# Mutating a nanobody against a stress-response A/B barrel protein

The target is a bacterial stress-response A/B barrel domain-containing protein.

Target sequence: MIRHTVTFKLKHEAGTPQEQAFLAKAQALALIPGVEKFEVLKQISTKNDYDFGLSMEFVSQAEYDAYNQHPEHVSFVENVWMVEVLSFMEIDYLVES

Starting nanobody, numbered sequentially along the chain: DVQLVESGGGLVQAGGSLRLSCAASGFTFSEYKMYWGRQAPGKGREWVSGILAGGGITAYASSVKGRFTISRDNAKNTLYLQMNNLKPEDTALYYCARPETKNSGRLGYWGQGTQVTVSS

The predicted pose of the binder on its target:
């Protein structure tokens, strides 16, 4: 089981309609086949400047690769993520049972 | 028992429209994201569209984006697919599907399907 996480800061100011629209577009990623336990999260630690996080799981590397190549994911990255995200850090985990 | 019953298929000329319905029972429909899929003769199942439980967030396969619209009526336990500007390549058995659990992307249940045939 792979846990894919990304923490990010938006170019949009907090509380704006543009912020809410971004988060709604990100929630649509939960509809991509193979995505498990999808969450949009608020980042609350005072030790970094990121605003939000995405968290999801894949049962295998093959499912994760298919997600990355899925047209909905590619479109989100190109048309939403690259335009509206100021900075981010991706941290992927191997989930041990 | 989880049941999904599709209707609204038929024969239509290219450029035409159809509206598919999926009647759901045996589970709390409003709590589940839902999908439409299709299977053309001699091909595997194809993901067509999905909608989150609240109805406001949708996704589409690139081949149908701009032509098909998924929607739901949680009060009527019904999922819909409005199909416009139909093409011969849209000919398939269309089925609605529910994931195994509320948070899964893995399909666990689907109906028998409704046939859509698009003539040129």
């Amino acid at each position: 089981m792979i846990r894919h996480t990304v923490t990010f800061k938006l170019k949009h100011e907090a509380g704006t309609p543009q912020e809410q629209a971004f988060l709604a577009k990100a929630q649509a990623l939960a509809l991509i086949p193979g995505v498990e336990k999808f969450e949009v999260l608020k980042q609350i630690s005072t030790k970094n400047d990121y605003d939000f996080g995405l968290s999801m799981e894949f049962v295998s590397q093959a499912e994760y690769d298919a997600y990355n190549q899925h047209p909905e994911h590619v479109s989100f990255v190109e048309n939403v993520w690259m335009v509206e995200v100021l900075s981010f850090m991706e941290i992927d985990y191997l989930v041990e049972s | 028992d989880v049941q999904l019953v599709e209707s609204g298929g038929g024969l239509v000329q290219a450029g035409g429209s159809l509206r598919l319905s999926c009647a759901a029972s045996g589970f709390t429909f409003s709590e589940y994201k839902m999908y439409w899929g299709r299977q053309a003769p001699g091909k595997g199942r194809e993901w067509v569209s999905g909608i989150l439980a609240g109805g406001g967030i949708t996704a589409y396969a690139s081949s149908v984006k701009g032509r098909f619209t998924i929607s739901r009526d949680n009060a009527k336990n019904t999922l819909y697919l409005q199909m416009n500007n139909l093409k011969p390549e849209d000919t398939a058995l269309y089925y609605c599907a529910r994931p195994e659990t509320k948070n899964s992307g893995r399909l666990g249940y689907w109906g028998q399907g409704t046939q859509v045939t698009v003539s040129s």

All structures here, and all gains, losses and ties in binding, are computed rather than measured.

1. The binder's E31, in CDR1, has no steady contact with the target. Does E to D at position 31 leave the target bound more firmly than the starting design does? No, just as firmly, by prediction. The shorter acid also stays out of contact, and the starting sequence remains the working design.

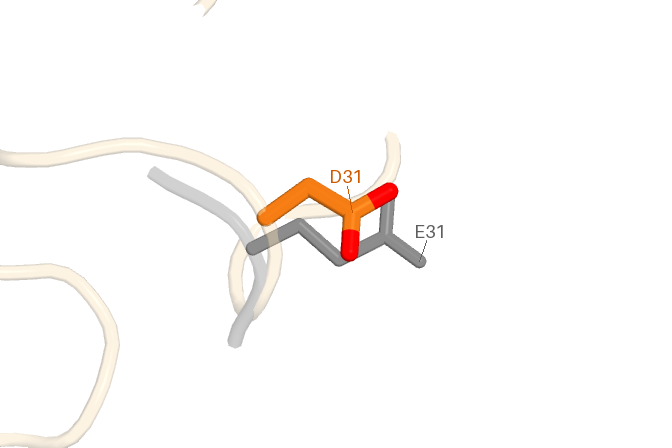
E to D at position 31, with the old side chain gray and the new one orange; target residues, blue in these close-ups, are too distant to appear. These views use one predicted model apiece and draw its polar contacts as dashes; a bond that most other predictions lack is treated as absent in the text.

2. In CDR2, the binder's L52 rests on Q27 and L31 of a target helix. If the working design acquires L to V at position 52, which way does binding move? Sharply downward, the model predicts. No reliable bound arrangement emerges, perhaps because valine is too short to cover this patch of helix.

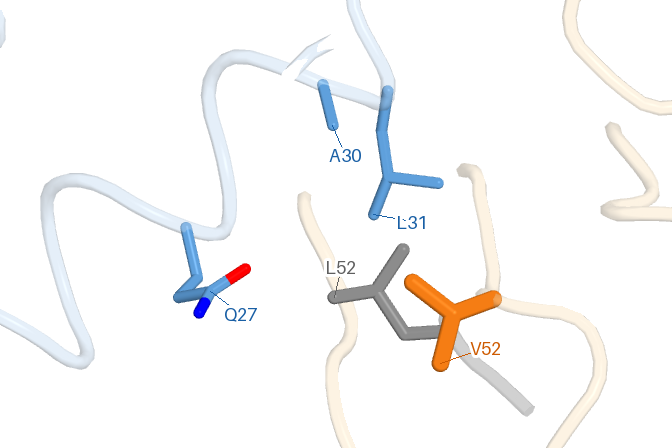
L to V at position 52, beside target Q27, A30 and L31.

3. The binder's G105, in CDR3, hydrogen-bonds backbone to backbone with target V35. Does a variant with G to K at position 105 bind more tightly or more loosely? Far more loosely, according to the prediction. The model cannot place it with confidence, and a backbone lying so close to the target probably leaves no room for lysine.

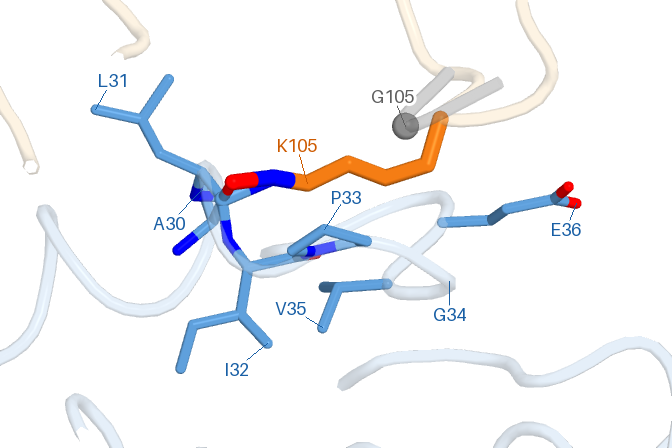
G to K at position 105, with target residues A30 through E36.

4. Neither A53 in the binder's CDR2 nor T101 in its CDR3 touches the target steadily. How is binding affected by A to P at position 53 together with T to G at position 101? Positively, in the model, and this becomes the working design. Both positions stay out of contact, but binder Y35 gains a hydrogen bond to the backbone of target L31, and binder G105 gains a backbone bond with target G34. Rigid proline or flexible glycine may help the loops settle, though their effects cannot be separated.

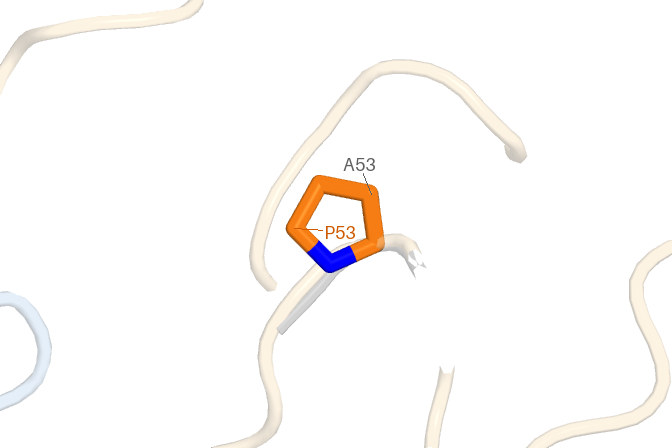
A to P at position 53, with no target residue near enough to draw.

5. The binder's K102, in CDR3, makes no lasting target contact. Does K to I at position 102 give a firmer hold than the working design has? No, the predicted hold is about the same, so lysine stays. Isoleucine finds no partner either. The hydrogen bonds gained in round 4 disappear, as does the packing of binder W47 on target E72, which suggests that those contacts alone do not decide the outcome.

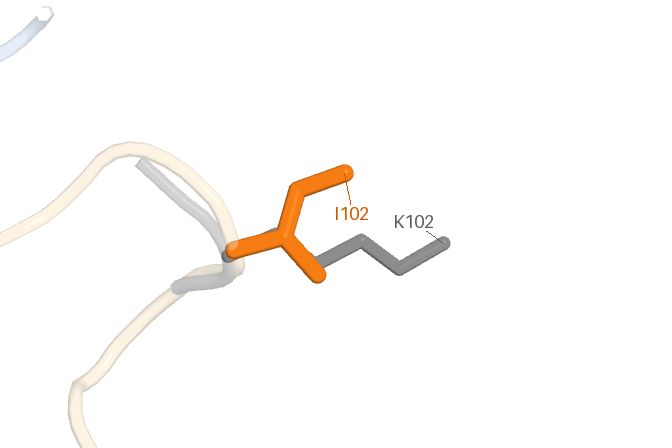
K to I at position 102, with no target residue in range.

6. The binder's I51, in CDR2, grazes target L31. In CDR3, its S104 hydrogen-bonds to target E36, while its R106 lies against E36 and forms a salt bridge with target E63. Where would binding go with I to G at position 51, S to F at position 104 and R to F at position 106? Steeply down, by prediction, with no dependable complex. Phenylalanines are likely poor partners for these acids, and glycine may also weaken the nanobody's fold.

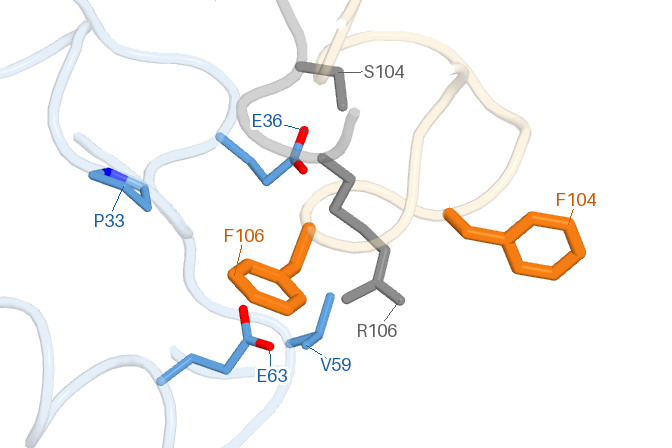
R to F at position 106 and S to F at position 104, near target P33, E36, V59 and E63.

7. The binder's E31 still lacks a steady contact in the working design. On this background, does E to D at position 31 tighten or loosen binding? Neither; it is predicted to bind about as well and is not kept. Aspartate makes no steady contact, and the same contacts lapse as in round 5, again without evident cost.

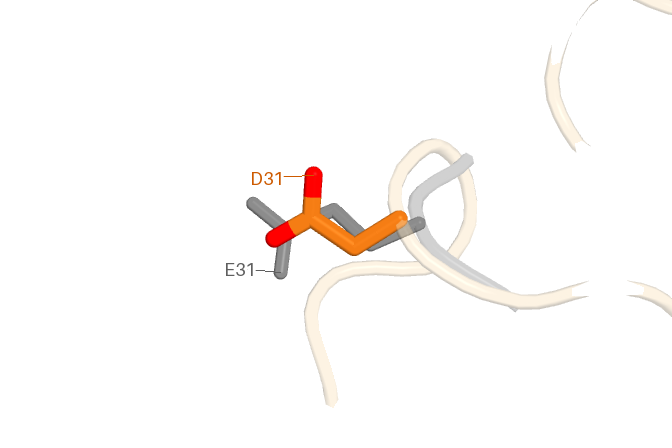
E to D at position 31, with no target residue close enough to show.

8. The binder's Y35, in CDR1, packs against target L31 and hydrogen-bonds to its backbone. Binder G50, in CDR2, brushes that leucine, and binder N103, in CDR3, pairs backbones with target K37. How does binding respond to Y to V at position 35, G to I at position 50 and N to W at position 103? Very negatively, in the model, which finds no convincing placement. Lost tyrosine contacts or crowding by either larger residue could be responsible.

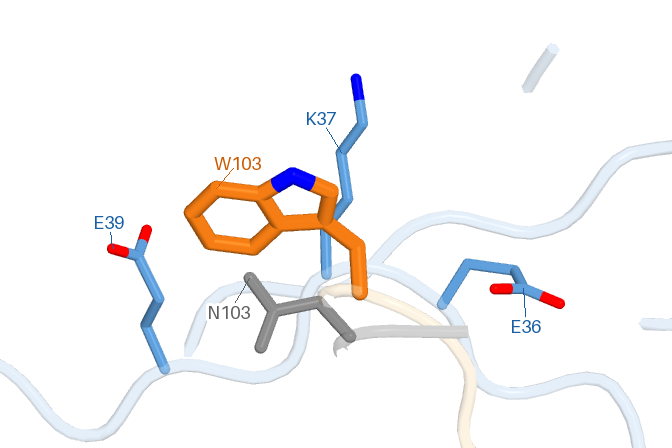
N to W at position 103, near target E36, K37 and E39.

9. Binder G50 only just reaches target L31. Does G to V at position 50, on its own, secure the target more firmly? No, much less firmly, the calculation says. The binder has no well-defined position on the target. This single mutation suggests that the space beside target L31 is too tight for a branched side chain.

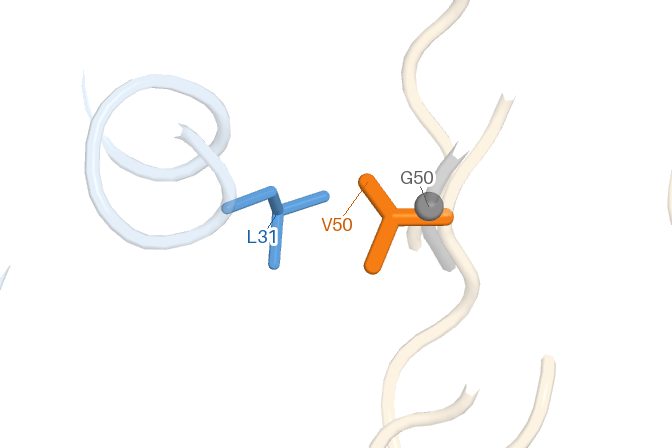
G to V at position 50, beside target L31.

10. In CDR2, binder G50 skims target L31, and binder T58 skims target A28 and L31. Binder G105 bonds to the backbone of target G34 and V35. Suppose the working design takes G to P at position 50, T to V at position 58 and G to D at position 105: which way does binding move? Far downward, as computed, and no trustworthy complex forms. Each glycine has already resisted replacement alone, so both are suspects, while the effect at position 58 is unknown.

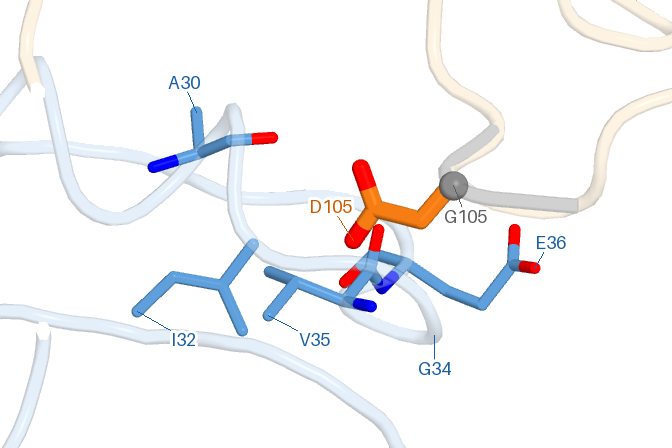
G to D at position 105, laid onto the earlier design's pose, with target A30, I32, G34, V35 and E36.

11. The binder's I57, in CDR2, lies across target A24, Q27 and A28, while its Y35 and, faintly, its I51 meet target L31. Is binding tighter or looser with Y to F at position 35, I to R at position 51 and I to Y at position 57? Looser, by prediction. Binder F35 keeps the packing but lacks the hydroxyl for the hydrogen bond, R51 remains marginal, and Y57 covers only target A24. Binder Y60 gains a backbone bond to target E72, but binder W47 leaves E72 and binder G105 loses target G34. A poorer fit along the helix is a plausible cause.

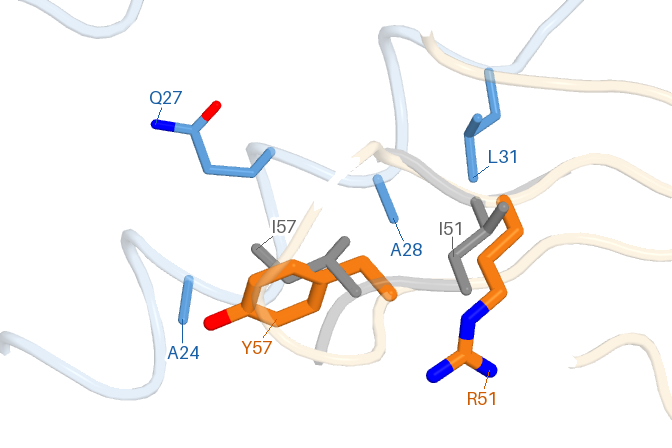
I to Y at position 57 and I to R at position 51, with target A24, Q27, A28 and L31.

12. In CDR1, binder K33 hydrogen-bonds to the backbone of target A30 and leans on target L31. Binder N103 pairs with the backbone of target K37. What do K to T at position 33 and N to Y at position 103 do to binding? They are predicted to weaken it greatly, leaving the bound arrangement uncertain. Threonine probably cannot match lysine's reach, and tyrosine may be too bulky for its place in CDR3.

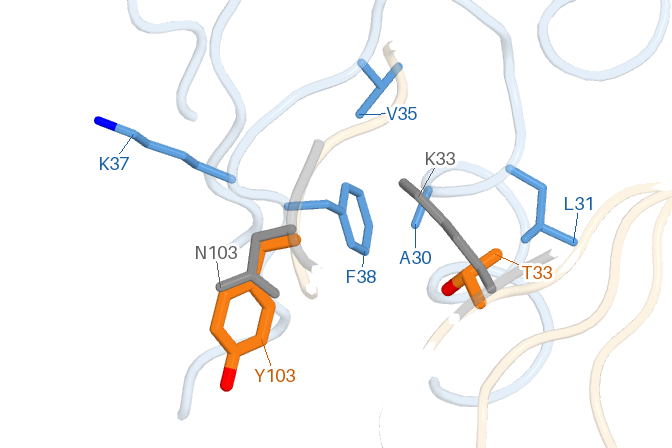
N to Y at position 103 and K to T at position 33, with target A30, L31, V35, K37 and F38.

13. The binder's E100, K102 and G108 all sit in CDR3 without steady target contacts. Is the target held more firmly after E to K at position 100, K to I at position 102 and G to A at position 108? Yes, more firmly in the model, and all three enter the working design. None of the new residues engages the target, so contacts do not explain the gain. Loop shape or charge may matter, though isoleucine alone was neutral in round 5.

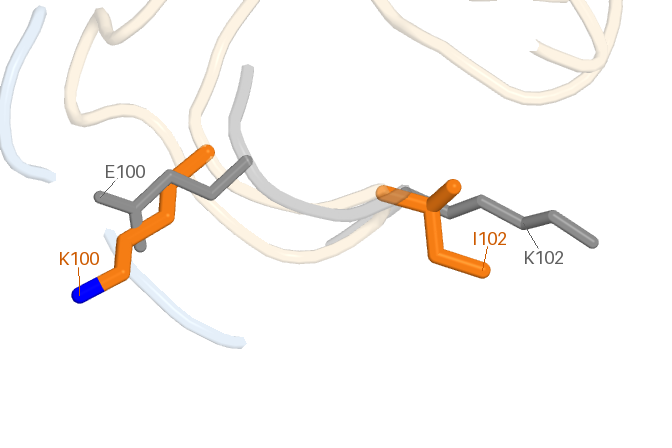
E to K at position 100 and K to I at position 102, with no target residue near enough to draw.

14. Binder K33 still bonds to the backbone of target A30 and rests on target L31. If the working design acquires K to Q at position 33, where does binding go? Upward, the prediction says, and the mutation is carried forward. Glutamine preserves both contacts. Binder N103 gains a hydrogen bond to the backbone of target F38, while binder G105 and R106 lose backbone bonds to target E36. A long, neutral hydrogen-bond donor may be easier to bury beside leucine than a charged one.

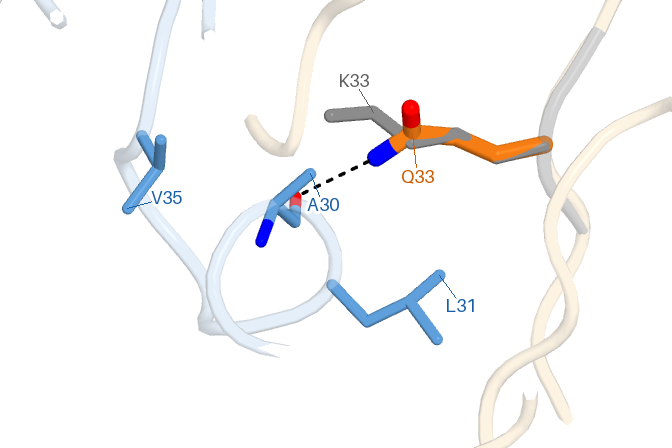
K to Q at position 33, with target A30, L31 and V35.

15. Binder I51 lightly touches target L31, and binder L52 sits on target Q27 and L31. Does a variant with I to L at position 51 and L to F at position 52 bind more tightly or more loosely? More loosely, as modelled. Binder L51 stays peripheral, while F52 keeps the old contacts and adds target A30. The contacts therefore do not account for the loss; the ring may fit awkwardly, or its mutated neighbour may disturb CDR2.

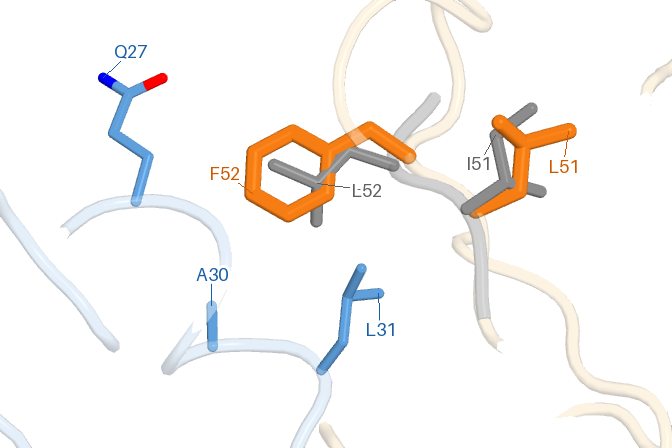
L to F at position 52 and I to L at position 51, beside target Q27, A30 and L31.

16. Binder S104 hydrogen-bonds to target E36. How is binding affected by S to T at position 104? Negatively, by prediction, so serine stays. Threonine keeps the bond, and binder A59 gains packing on target E72, but binder G105 and R106 both lose their hold on target G34. The extra methyl group may nudge CDR3 away from the target loop.

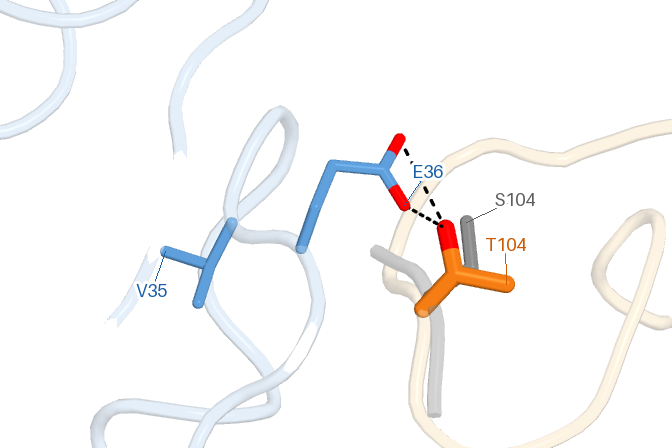
S to T at position 104, beside target V35 and E36.

17. Binder Q33 meets target L31 and the backbone of A30, and binder I57 spans target A24, Q27 and A28. Do Q to N at position 33 and I to V at position 57 give a firmer grip? No, the computed grip is weaker. Binder N33 keeps its packing but loses the hydrogen bond, and V57 no longer reaches target A24. Each side chain is a carbon shorter, so lost reach is the likely reason.

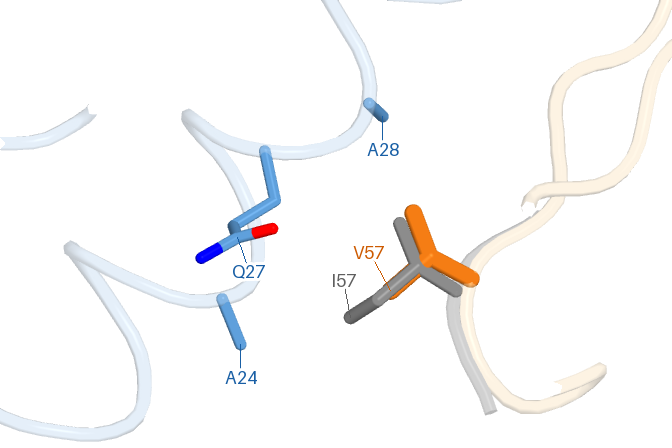
I to V at position 57, with target A24, Q27 and A28.

18. Binder Q33 holds target A30 and L31, binder N103 engages target K37 and the backbone of F38, and binder G105 pairs with target G34 and V35. Which way would binding move with Q to N at position 33, N to G at position 103 and G to S at position 105? A long way down, the model predicts. Binder N33 again misses target A30, G103 retains only the backbone bond with target K37, and R106 slips off target G34. Binder S105 bonds to the backbone of target I32, G34 and V35, but this apparently cannot offset the losses.

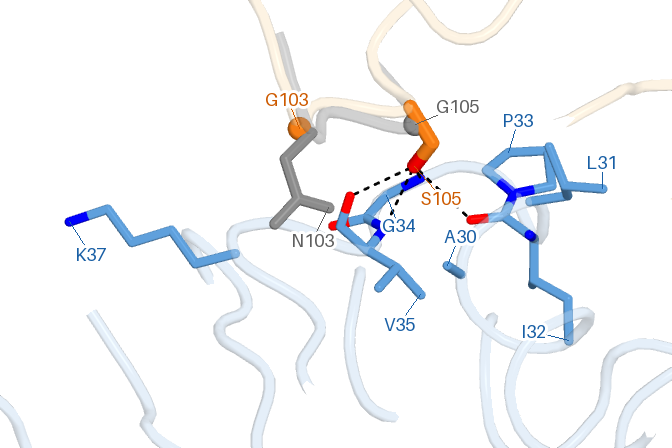
G to S at position 105 and N to G at position 103, with target A30 through V35 and K37.

The best design overall is the working design from round 14, predicted to bind far better than the start. It carries Q33, P53, K100, G101, I102 and A108.

Final sequence: DVQLVESGGGLVQAGGSLRLSCAASGFTFSEYQMYWGRQAPGKGREWVSGILPGGGITAYASSVKGRFTISRDNAKNTLYLQMNNLKPEDTALYYCARPKGINSGRLAYWGQGTQVTVSS

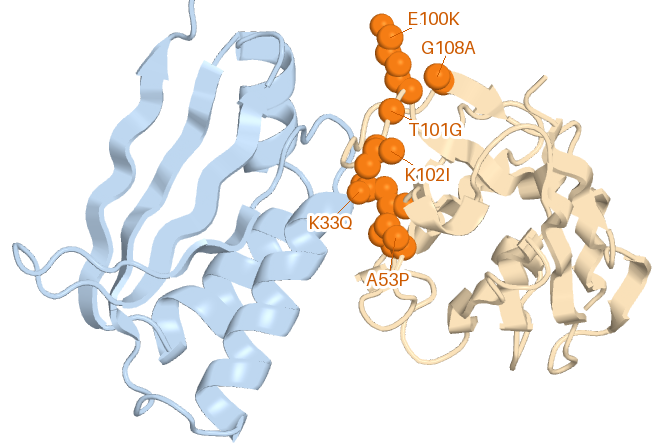
The whole final complex, with the target pale blue, the binder pale orange and side chains that differ from the start as orange spheres.

The predictions favor a binder that closely covers the target helix from A24 to L31. On the binder, that means a long, neutral hydrogen-bond donor at position 33, tyrosine at 35, and medium-sized aliphatic residues, leucine at 52 and isoleucine at 57, with glycine at 50 leaving room. In the framework, W47 lies on target P33, H70 and E72, and K65 forms a salt bridge with target E72, though neither is tested by mutation.

Along the target loop from G34 to F38, the predictions favor a close, polar CDR3: N103 for bonds to the target backbone, a small S104 for target E36, G105 for backbone pairing, and a positive R106 for target E63. They argue against replacing the binder's glycines at 50 and 105, shortening L52 or branching at 104. Less directly, from combined mutations, they disfavor short residues at 33 and 57 and new aromatic rings at the interface. Loop positions outside the contact surface are the most tolerant, and changing them can improve predicted binding.